# Reshaping a nanobody against a DUF1330 domain-containing protein

The target is the DUF1330 domain-containing protein from Halioxenophilus aromaticivorans.

Target sequence: MLHDLQKTQEMNNMTAYIIFTRENSIQDEKAMDQYSTMTRQAPKDPNLKPLVIYGDVRSLEGSTPDGVIILQFPDREKAESWYFSEDYQKAIPWRKKAADYRAFIVDGLG

Starting nanobody, numbered sequentially along the chain: DVQLQESGGGLVQAGGSLRLSCAASGSIFGLYEVGWWRQAPGKEREFVARIRNIKSTKLADSVKGRFTISIDSAENTLALQMNRLKPEDTAVYYCFAYNYDDYWGQGTQVTVSS

Predicted starting complex, target first:
Amino acid sequence: MLHDLQKTQEMNNMTAYIIFTRENSIQDEKAMDQYSTMTRQAPKDPNLKPLVIYGDVRSLEGSTPDGVIILQFPDREKAESWYFSEDYQKAIPWRKKAADYRAFIVDGLG
Amino acid sequence: DVQLQESGGGLVQAGGSLRLSCAASGSIFGLYEVGWWRQAPGKEREFVARIRNIKSTKLADSVKGRFTISIDSAENTLALQMNRLKPEDTAVYYCFAYNYDDYWGQGTQVTVSS
Repeated sequence: MLHDLQKTQEMNNMTAYIIFTRENSIQDEKAMDQYSTMTRQAPKDPNLKPLVIYGDVRSLEGSTPDGVIILQFPDREKAESWYFSEDYQKAIPWRKKAADYRAFIVDGLG
Repeated sequence: DVQLQESGGGLVQAGGSLRLSCAASGSIFGLYEVGWWRQAPGKEREFVARIRNIKSTKLADSVKGRFTISIDSAENTLALQMNRLKPEDTAVYYCFAYNYDDYWGQGTQVTVSS
């Protein structure tokens, strides 16, 4: 019981990252504009720290993604809270219509 | 934290031209979106033009064919070339940038006399 709470807290203290890769060119510019509008109008999440927002990509191996976003959060729970928030979930269909993305959470070293 | 400073506003006769510039405290290439908005007296601030990912441009329908937006990488500035100006273009023009947070300049007055 206390051991389980301790492990949960230790996992929640691991820095977490949400990484988006846009795999191909934007297919629908109007949908991308709608997605951008919705995410910008949503309340800012105080736990979200943007590290990369479509920075210039230099490919070293394999295919080059069209764009990369990296968002840092204090822990995985907070990363999931943002991704599954009502405001972000409403925006996702527009993002998917706009372009092909992969999105995943990865734990950092702390 | 990004600071934006506009310049190039002023008084011009209808049909004339002005070029606005916006200097950024950090690299413009580190900003996802840069652009221009304007606000006429008694009206809400309205979109004029923007560049996303340093390559994707959009202009408001009311200024298409008359205004051009560009980035000067050597000077690290955003520019708005305004041609064939009309009295309806009279407004305070604001430089705008977005990189998850919104950043606004202080604005520069453009007045087009009839």

All structures and outcomes here are computed predictions, not measurements, and real binding may differ.

## E33Q

What does E33Q do to binding? It is predicted to impair it. In the starting design, our baseline, Glu33 in the binder's CDR1 loop forms a salt bridge with Arg40 on a target helix. Glutamine has nearly the same shape but no charge, and with it the nanobody has no reliable placement on the target. The charge seems to matter, and Glu33 stays.

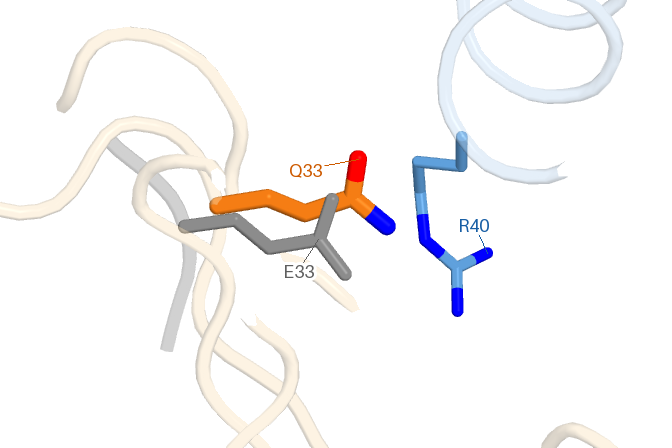
E33Q beside target Arg40, with the old side chain in gray, the new one in orange and the target in blue. Here and below, any dashes link polar atoms that lie close in one sampled model; the text follows the consensus of the predictions, so the two can differ.

## R52Q

Does R52Q make a better binder, a worse one or an equivalent? The prediction is about equivalent. Arg52 in the binder's CDR2 pairs with target Asp33 but also lies near the positive target Arg40. Glutamine makes no lasting contact, so losing an attraction and a repulsion together may roughly cancel out. The baseline is unchanged.

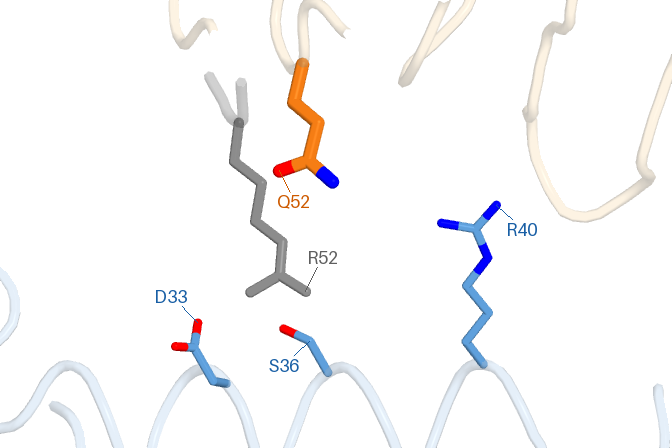
R52Q with target Asp33, Ser36 and Arg40.

## D101P

Is D101P deleterious to binding? Yes, it is predicted to be. Asp101 in the binder's CDR3 only grazes target Lys44, yet proline leaves the whole binding arrangement uncertain. So faint a contact does not explain the loss, though proline's rigid backbone may distort the loop. Asp101 remains.

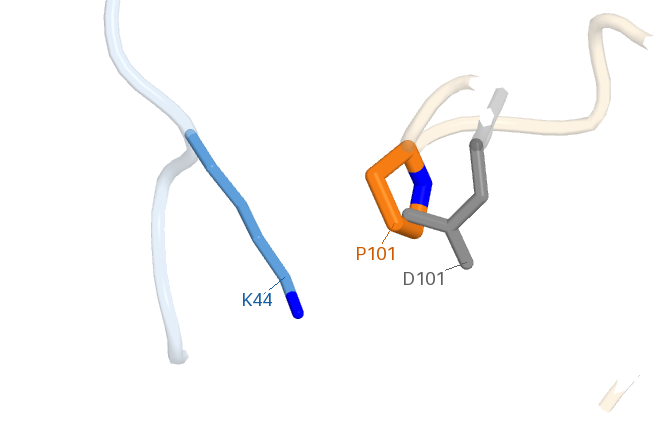
D101P near target Lys44.

## Y98W

Is the Y98W design worth pursuing? Yes, it is expected to bind better. Tyr98 in the binder's CDR3 rests against target Arg40. Tryptophan keeps that contact and also reaches Ile53 on a target strand. Its larger ring system probably helps by covering more nonpolar surface, and Y98W joins the baseline.

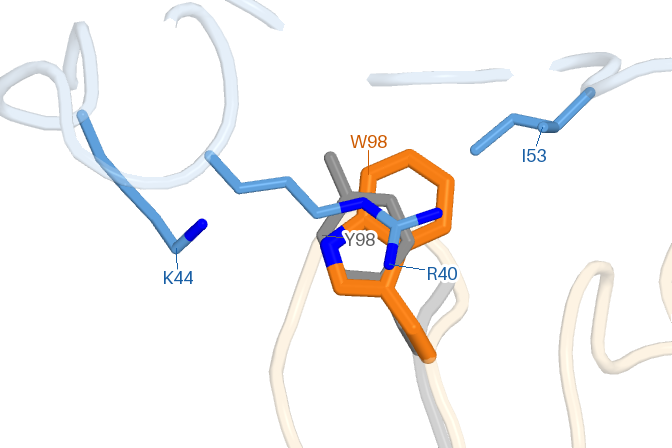
Y98W among target Arg40, Lys44 and Ile53.

## R52L

How does binding respond to R52L? Predicted binding weakens. The binder's Arg52 gives up its salt bridge to target Asp33, and leucine merely brushes target Arg40. The nearby like charge is gone, but a hydrophobic side chain seems to offer little to this charged stretch of helix. The replacement is dropped.

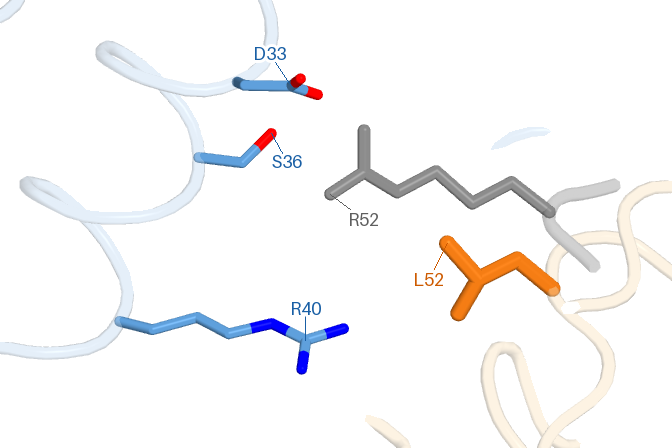
R52L beside target Asp33, Ser36 and Arg40.

## R52N

Is the R52N design better, worse or equivalent? It is a worse binder in the prediction. Asparagine holds no steady contact in place of the bridge from binder Arg52 to target Asp33, and binder Lys58 loses its own bridge to that aspartate. This wider loss may explain why asparagine hurts where the longer glutamine is neutral, although their baselines differ. Arg52 stays.

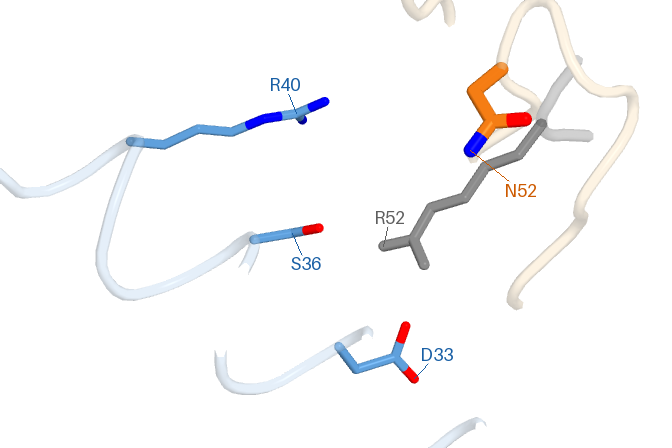
R52N with target Asp33, Ser36 and Arg40.

## E33Y

Does E33Y harm binding? Yes, the predicted harm is large. The salt bridge from binder Glu33 to target Arg40 disappears, and no dependable complex emerges. Tyrosine removes the charge, as glutamine does, and its bulky ring may also be hard to fit against the helix. The baseline keeps its glutamate.

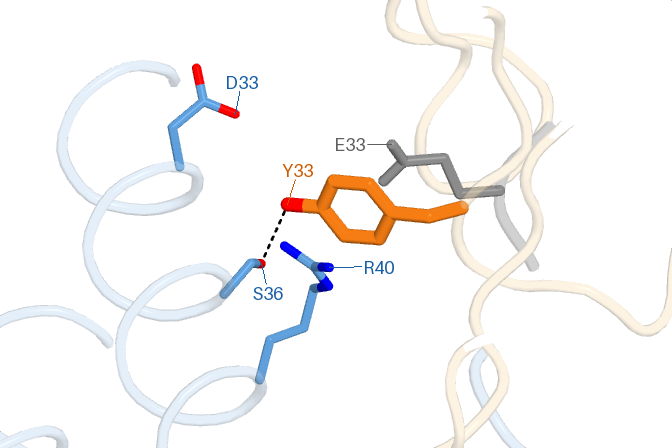
E33Y near target Asp33, Ser36 and Arg40.

## D101I

Is D101I worth carrying forward? Yes, it is predicted to bind better. In the current baseline, binder Asp101 forms a salt bridge with Lys44 in a target loop. Isoleucine instead lies against target Pro50, a natural nonpolar partner, and the nanobody shifts.

Binder Tyr32 gains a hydrogen bond to target Ser36, while binder Arg52 meets that serine and hydrogen bonds to the backbone of target Asp33. In exchange, the binder loses the Lys58 bridge to target Asp33, the Trp98 contact with target Ile53 and the Tyr100 backbone hydrogen bond to target Lys44. The benefit may therefore come from the whole rearrangement. D101I enters the baseline.

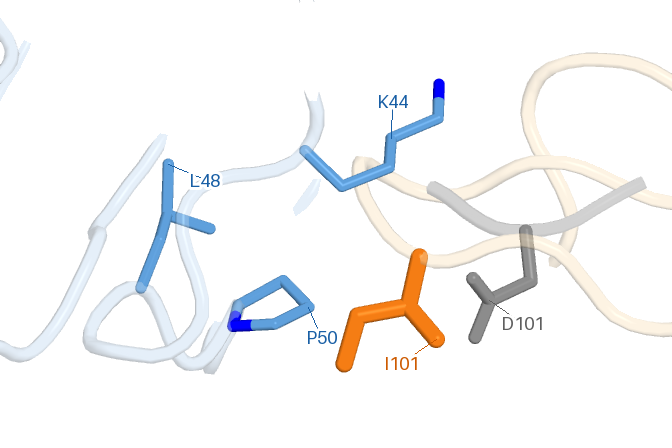
D101I with target Lys44, Leu48 and Pro50.

## E33G, N99Q and I101L

What happens to binding with E33G, N99Q and I101L together? It is predicted to be severely impaired. In the baseline, binder Glu33 pairs with target Arg40, while Asn99 and Ile101 in CDR3 touch target Ile53 and Pro50, respectively. The new design cannot be placed with confidence. Earlier results make the missing glutamate a suspect, but the effects cannot be separated, and none of these replacements is kept.

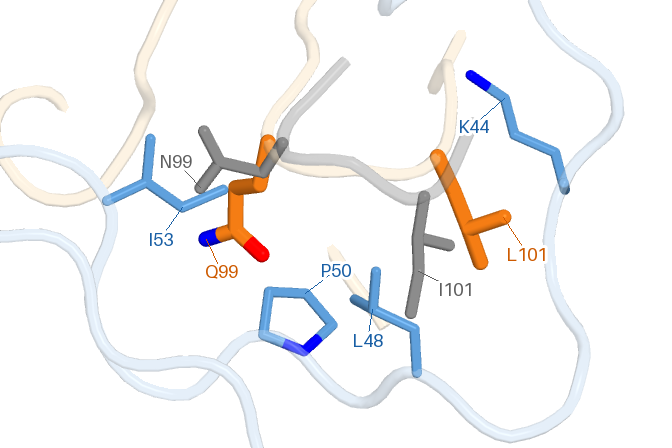
N99Q and I101L with target Lys44, Leu48, Pro50 and Ile53.

## N53E, I54R and I101D

Do N53E, I54R and I101D give a better, worse or equivalent binder? A better one, by prediction. In the binder's CDR2, Asn53 only skims target Ile26 and Ile54 has no stable partner. Now Glu53 forms a salt bridge with Arg22 on a target strand and leans on target Tyr54. Binder Arg54 hydrogen bonds to that tyrosine's backbone and lies along the target loop at Gly55 and Asp56. The restored binder Asp101 trades contact with target Pro50 for the bridge to target Lys44.

The nanobody shifts again. Its Lys55 pairs with target Asp66, its Lys58 regains target Asp33, and its Tyr100 recovers the backbone hydrogen bond to target Lys44. The contacts that binder Tyr32 and Arg52 gained with D101I are lost. Broader charge pairing through CDR2 plausibly helps, though no single replacement can take the credit. All three join the baseline.

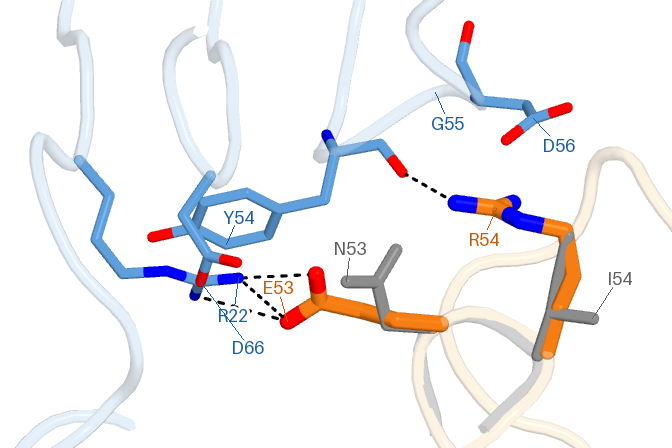
N53E and I54R with target Arg22, Tyr54, Gly55, Asp56 and Asp66, the old binder overlaid on the new pose.

## E53L

Is E53L deleterious? Yes, predicted binding is far worse. Binder Glu53 engages target Arg22 and Tyr54, whereas leucine holds on to neither. A nonpolar side chain cannot complement the arginine's charge, which suggests that this pairing is an important part of the CDR2 interface. Glu53 is retained.

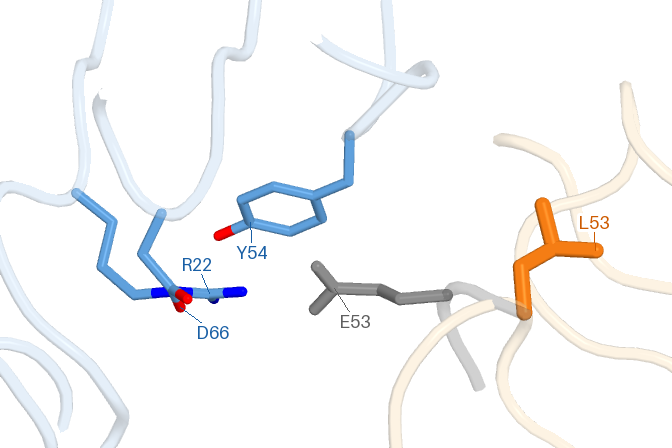
E53L beside target Arg22, Tyr54 and Asp66.

## S56R

Does S56R merit pursuing? Yes, its computed binding is better. Ser56 in the binder's CDR2 scarcely reaches Glu29 on a target helix. The longer arginine forms a salt bridge with it and packs against target Ile26. It also approaches the positive target Arg22, but the new contacts apparently outweigh that repulsion. This design becomes the baseline.

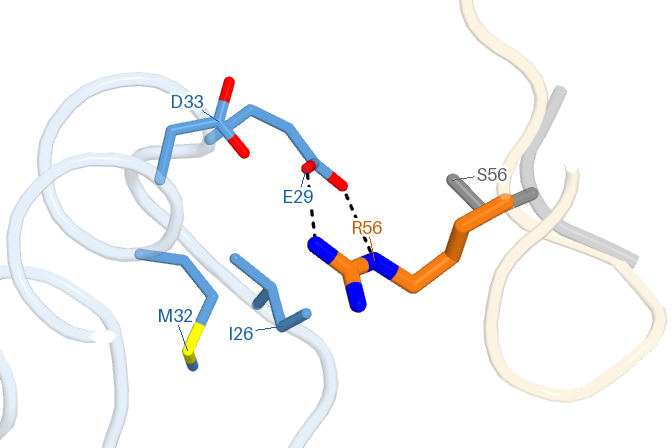
S56R with target Ile26, Glu29, Met32 and Asp33.

## W98E

How does W98E affect binding? It impairs predicted binding. The binder's Trp98 covers target Arg40 and Ile53, and glutamate exchanges that packing for a salt bridge to the arginine. Broad ring contact seems more valuable here, perhaps because binder Glu33 already supplies a countercharge. Trp98 stays.

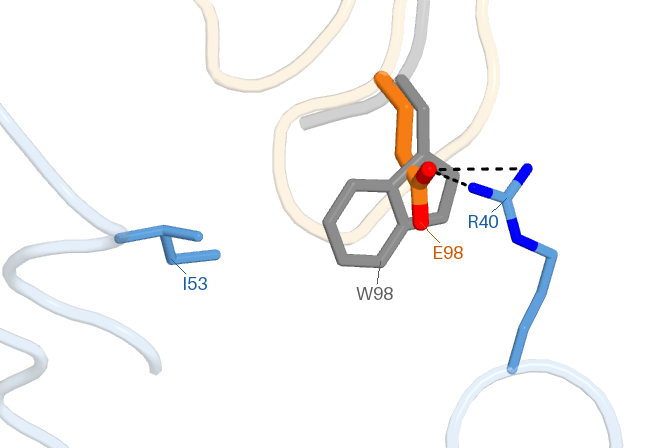
W98E next to target Arg40 and Ile53.

## Y32R

Is Y32R better, worse or equivalent for binding? It is expected to be worse. Like Tyr32, an arginine at this CDR1 position packs against target Ile53 and Tyr54. Elsewhere, binder Phe96 gains contact with target Arg40 and binder Asp102 forms a salt bridge with it, while binder Trp98 leaves target Ile53 and touches target Ser36. The added contacts do not rescue the design, possibly because aromatic rings suit the patch around target Ile53 better. Tyr32 is kept.

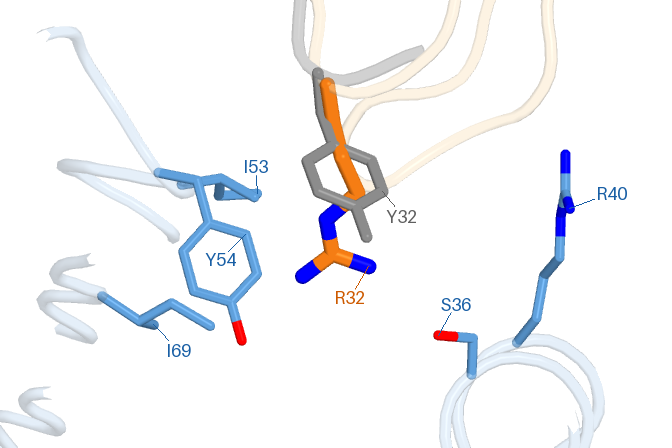
Y32R among target Ser36, Arg40, Ile53, Tyr54 and Ile69.

## Y100L

Does Y100L damage binding? Yes, heavily, according to the prediction. Tyr100 in the binder's CDR3 nestles against target Lys44, Leu48 and Pro50 and makes a backbone hydrogen bond to the lysine. Leucine retains only the proline contact, and binder Trp98 also slips off target Ile53. The tyrosine appears to span this surface and steady CDR3 in a way the smaller leucine cannot, and it stays.

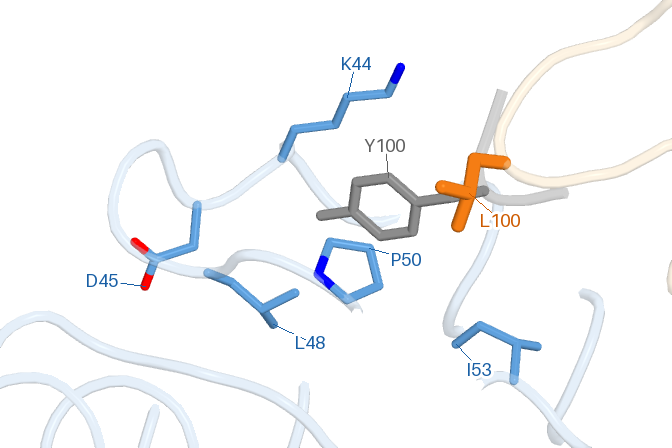
Y100L with target Lys44, Asp45, Leu48, Pro50 and Ile53.

## E33S

Is the E33S design worth pursuing? No, it is predicted to bind worse. Short, neutral serine finds no lasting partner where binder Glu33 pairs with target Arg40. Every replacement tried here removes the negative charge and accompanies a poorer result, pointing to the salt bridge as the essential feature. The baseline stands.

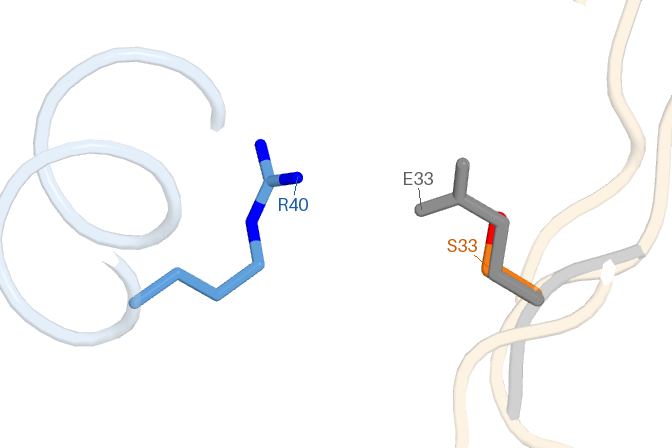
E33S beside target Arg40.

## D101G

What does D101G mean for binding? Modelled binding is impaired. The bridge from binder Asp101 to target Lys44 fades to a glancing contact. Binder Tyr32 gains packing and a hydrogen bond with target Ser36, and binder Arg52 bonds to the backbone of target Asp33. However, binder Arg54, Lys55 and Arg56 lose their respective contact with target Asp56 and bridges to target Asp66 and Glu29. The aspartate may help hold an orientation that suits CDR2, and it is retained.

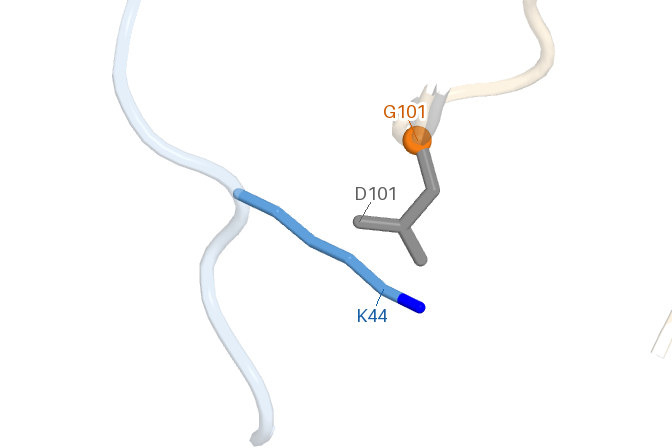
D101G near target Lys44, with the old binder superimposed on the new pose.

## E53N, R56S and W98E

Do E53N, R56S and W98E leave the binder better, worse or equivalent? Far worse, in the prediction. Binder Asn53 only grazes target Arg22, Tyr54 and Asp66, without glutamate's salt bridge. Binder Ser56 hydrogen bonds to target Glu29 but lacks arginine's bridge and its packing against target Ile26. Binder Glu98 again swaps ring contacts for a bridge to target Arg40. W98E is already unfavorable alone, and the CDR2 losses probably compound it. None is carried forward.

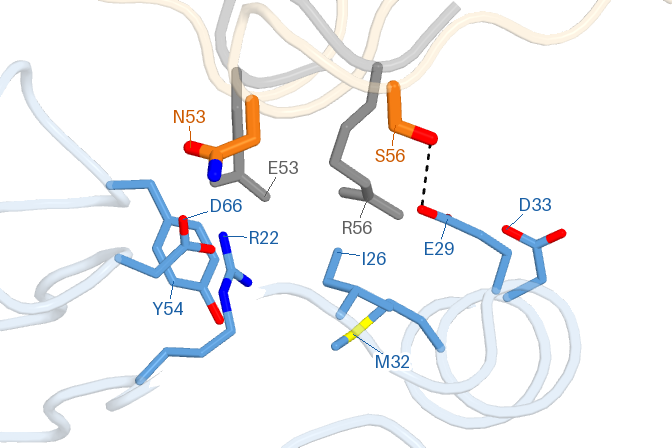
E53N and R56S with target Arg22, Ile26, Glu29, Met32, Asp33, Tyr54 and Asp66.

## D101S

Is D101S deleterious to binding? Yes, it is computed to be. Binder Ser101 still touches target Lys44, with a hydrogen bond replacing aspartate's salt bridge. As with glycine, binder Tyr32 and Arg52 gain contacts at target Ser36 and Asp33, while binder Arg54 and Lys55 lose target Asp56 and Asp66. Binder Arg56 moves clear of the like charge on target Arg22, but that does not compensate. A neutral hydrogen bond seems insufficient to preserve the baseline's arrangement, and Asp101 stays.

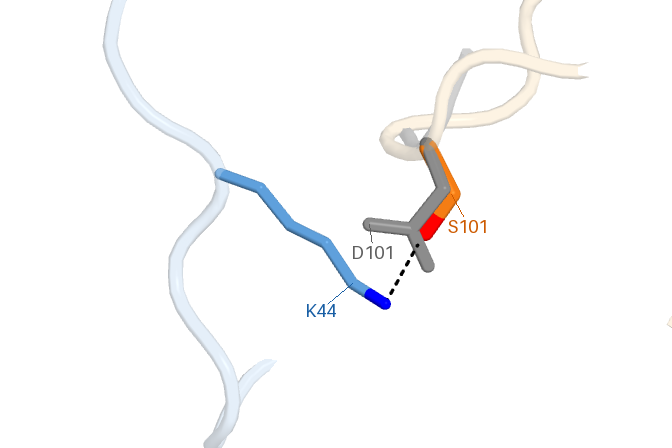
D101S near target Lys44, with the old binder overlaid on the new pose.

## The resulting nanobody

The best design carries N53E, I54R, S56R and Y98W, with position 101 back at its original aspartate. It is predicted to bind far better than the starting nanobody, and its interface is modelled with confidence.

Final sequence: DVQLQESGGGLVQAGGSLRLSCAASGSIFGLYEVGWWRQAPGKEREFVARIRERKRTKLADSVKGRFTISIDSAENTLALQMNRLKPEDTAVYYCFAWNYDDYWGQGTQVTVSS

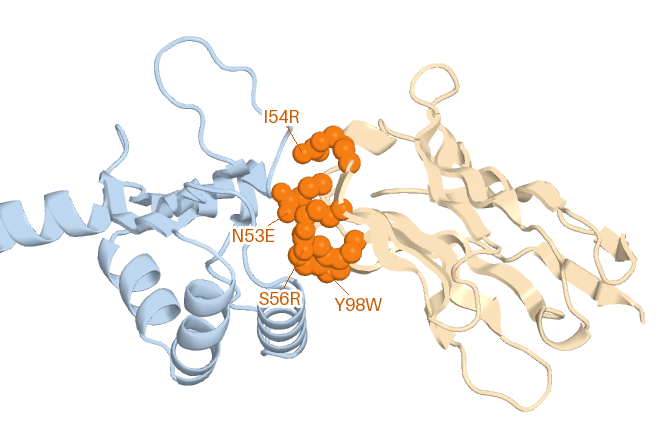
The final complex, with the target in pale blue, the binder in pale orange and side chains that differ from the start as orange spheres.

## What this target wants from a binder

The predictions favor acidic side chains facing the target's positive charges, above all binder Glu33 at target Arg40 and binder Glu53 at target Arg22. They also favor long, basic side chains across much of CDR2. Binder Arg50, Arg52 and Lys58 gather around target Asp33, while binder Arg54, Lys55 and Arg56 reach the target's Tyr54 backbone, Asp66 and Glu29, respectively. Binder positions 50, 54, 55 and 58 are never varied alone, so their individual value is less certain.

For packing, the predictions prefer aromatic rings: binder Tyr32 on target Ile53 and Tyr54, binder Trp98 across target Arg40 and Ile53, and binder Tyr100 against target Lys44, Leu48 and Pro50. Binder position 101 depends on context. Isoleucine is favored over aspartate with the original CDR2, while aspartate, paired with target Lys44, beats glycine and serine with the remodelled one.

The changes to avoid in the binder, by these predictions, are removing the charge at 33 or 53, giving up the rings at 32, 98 or 100, and placing leucine or asparagine at 52 or proline at 101. A new salt bridge is expected to help where it fills an underused position, as at 56, but not where it displaces good packing, as at 98.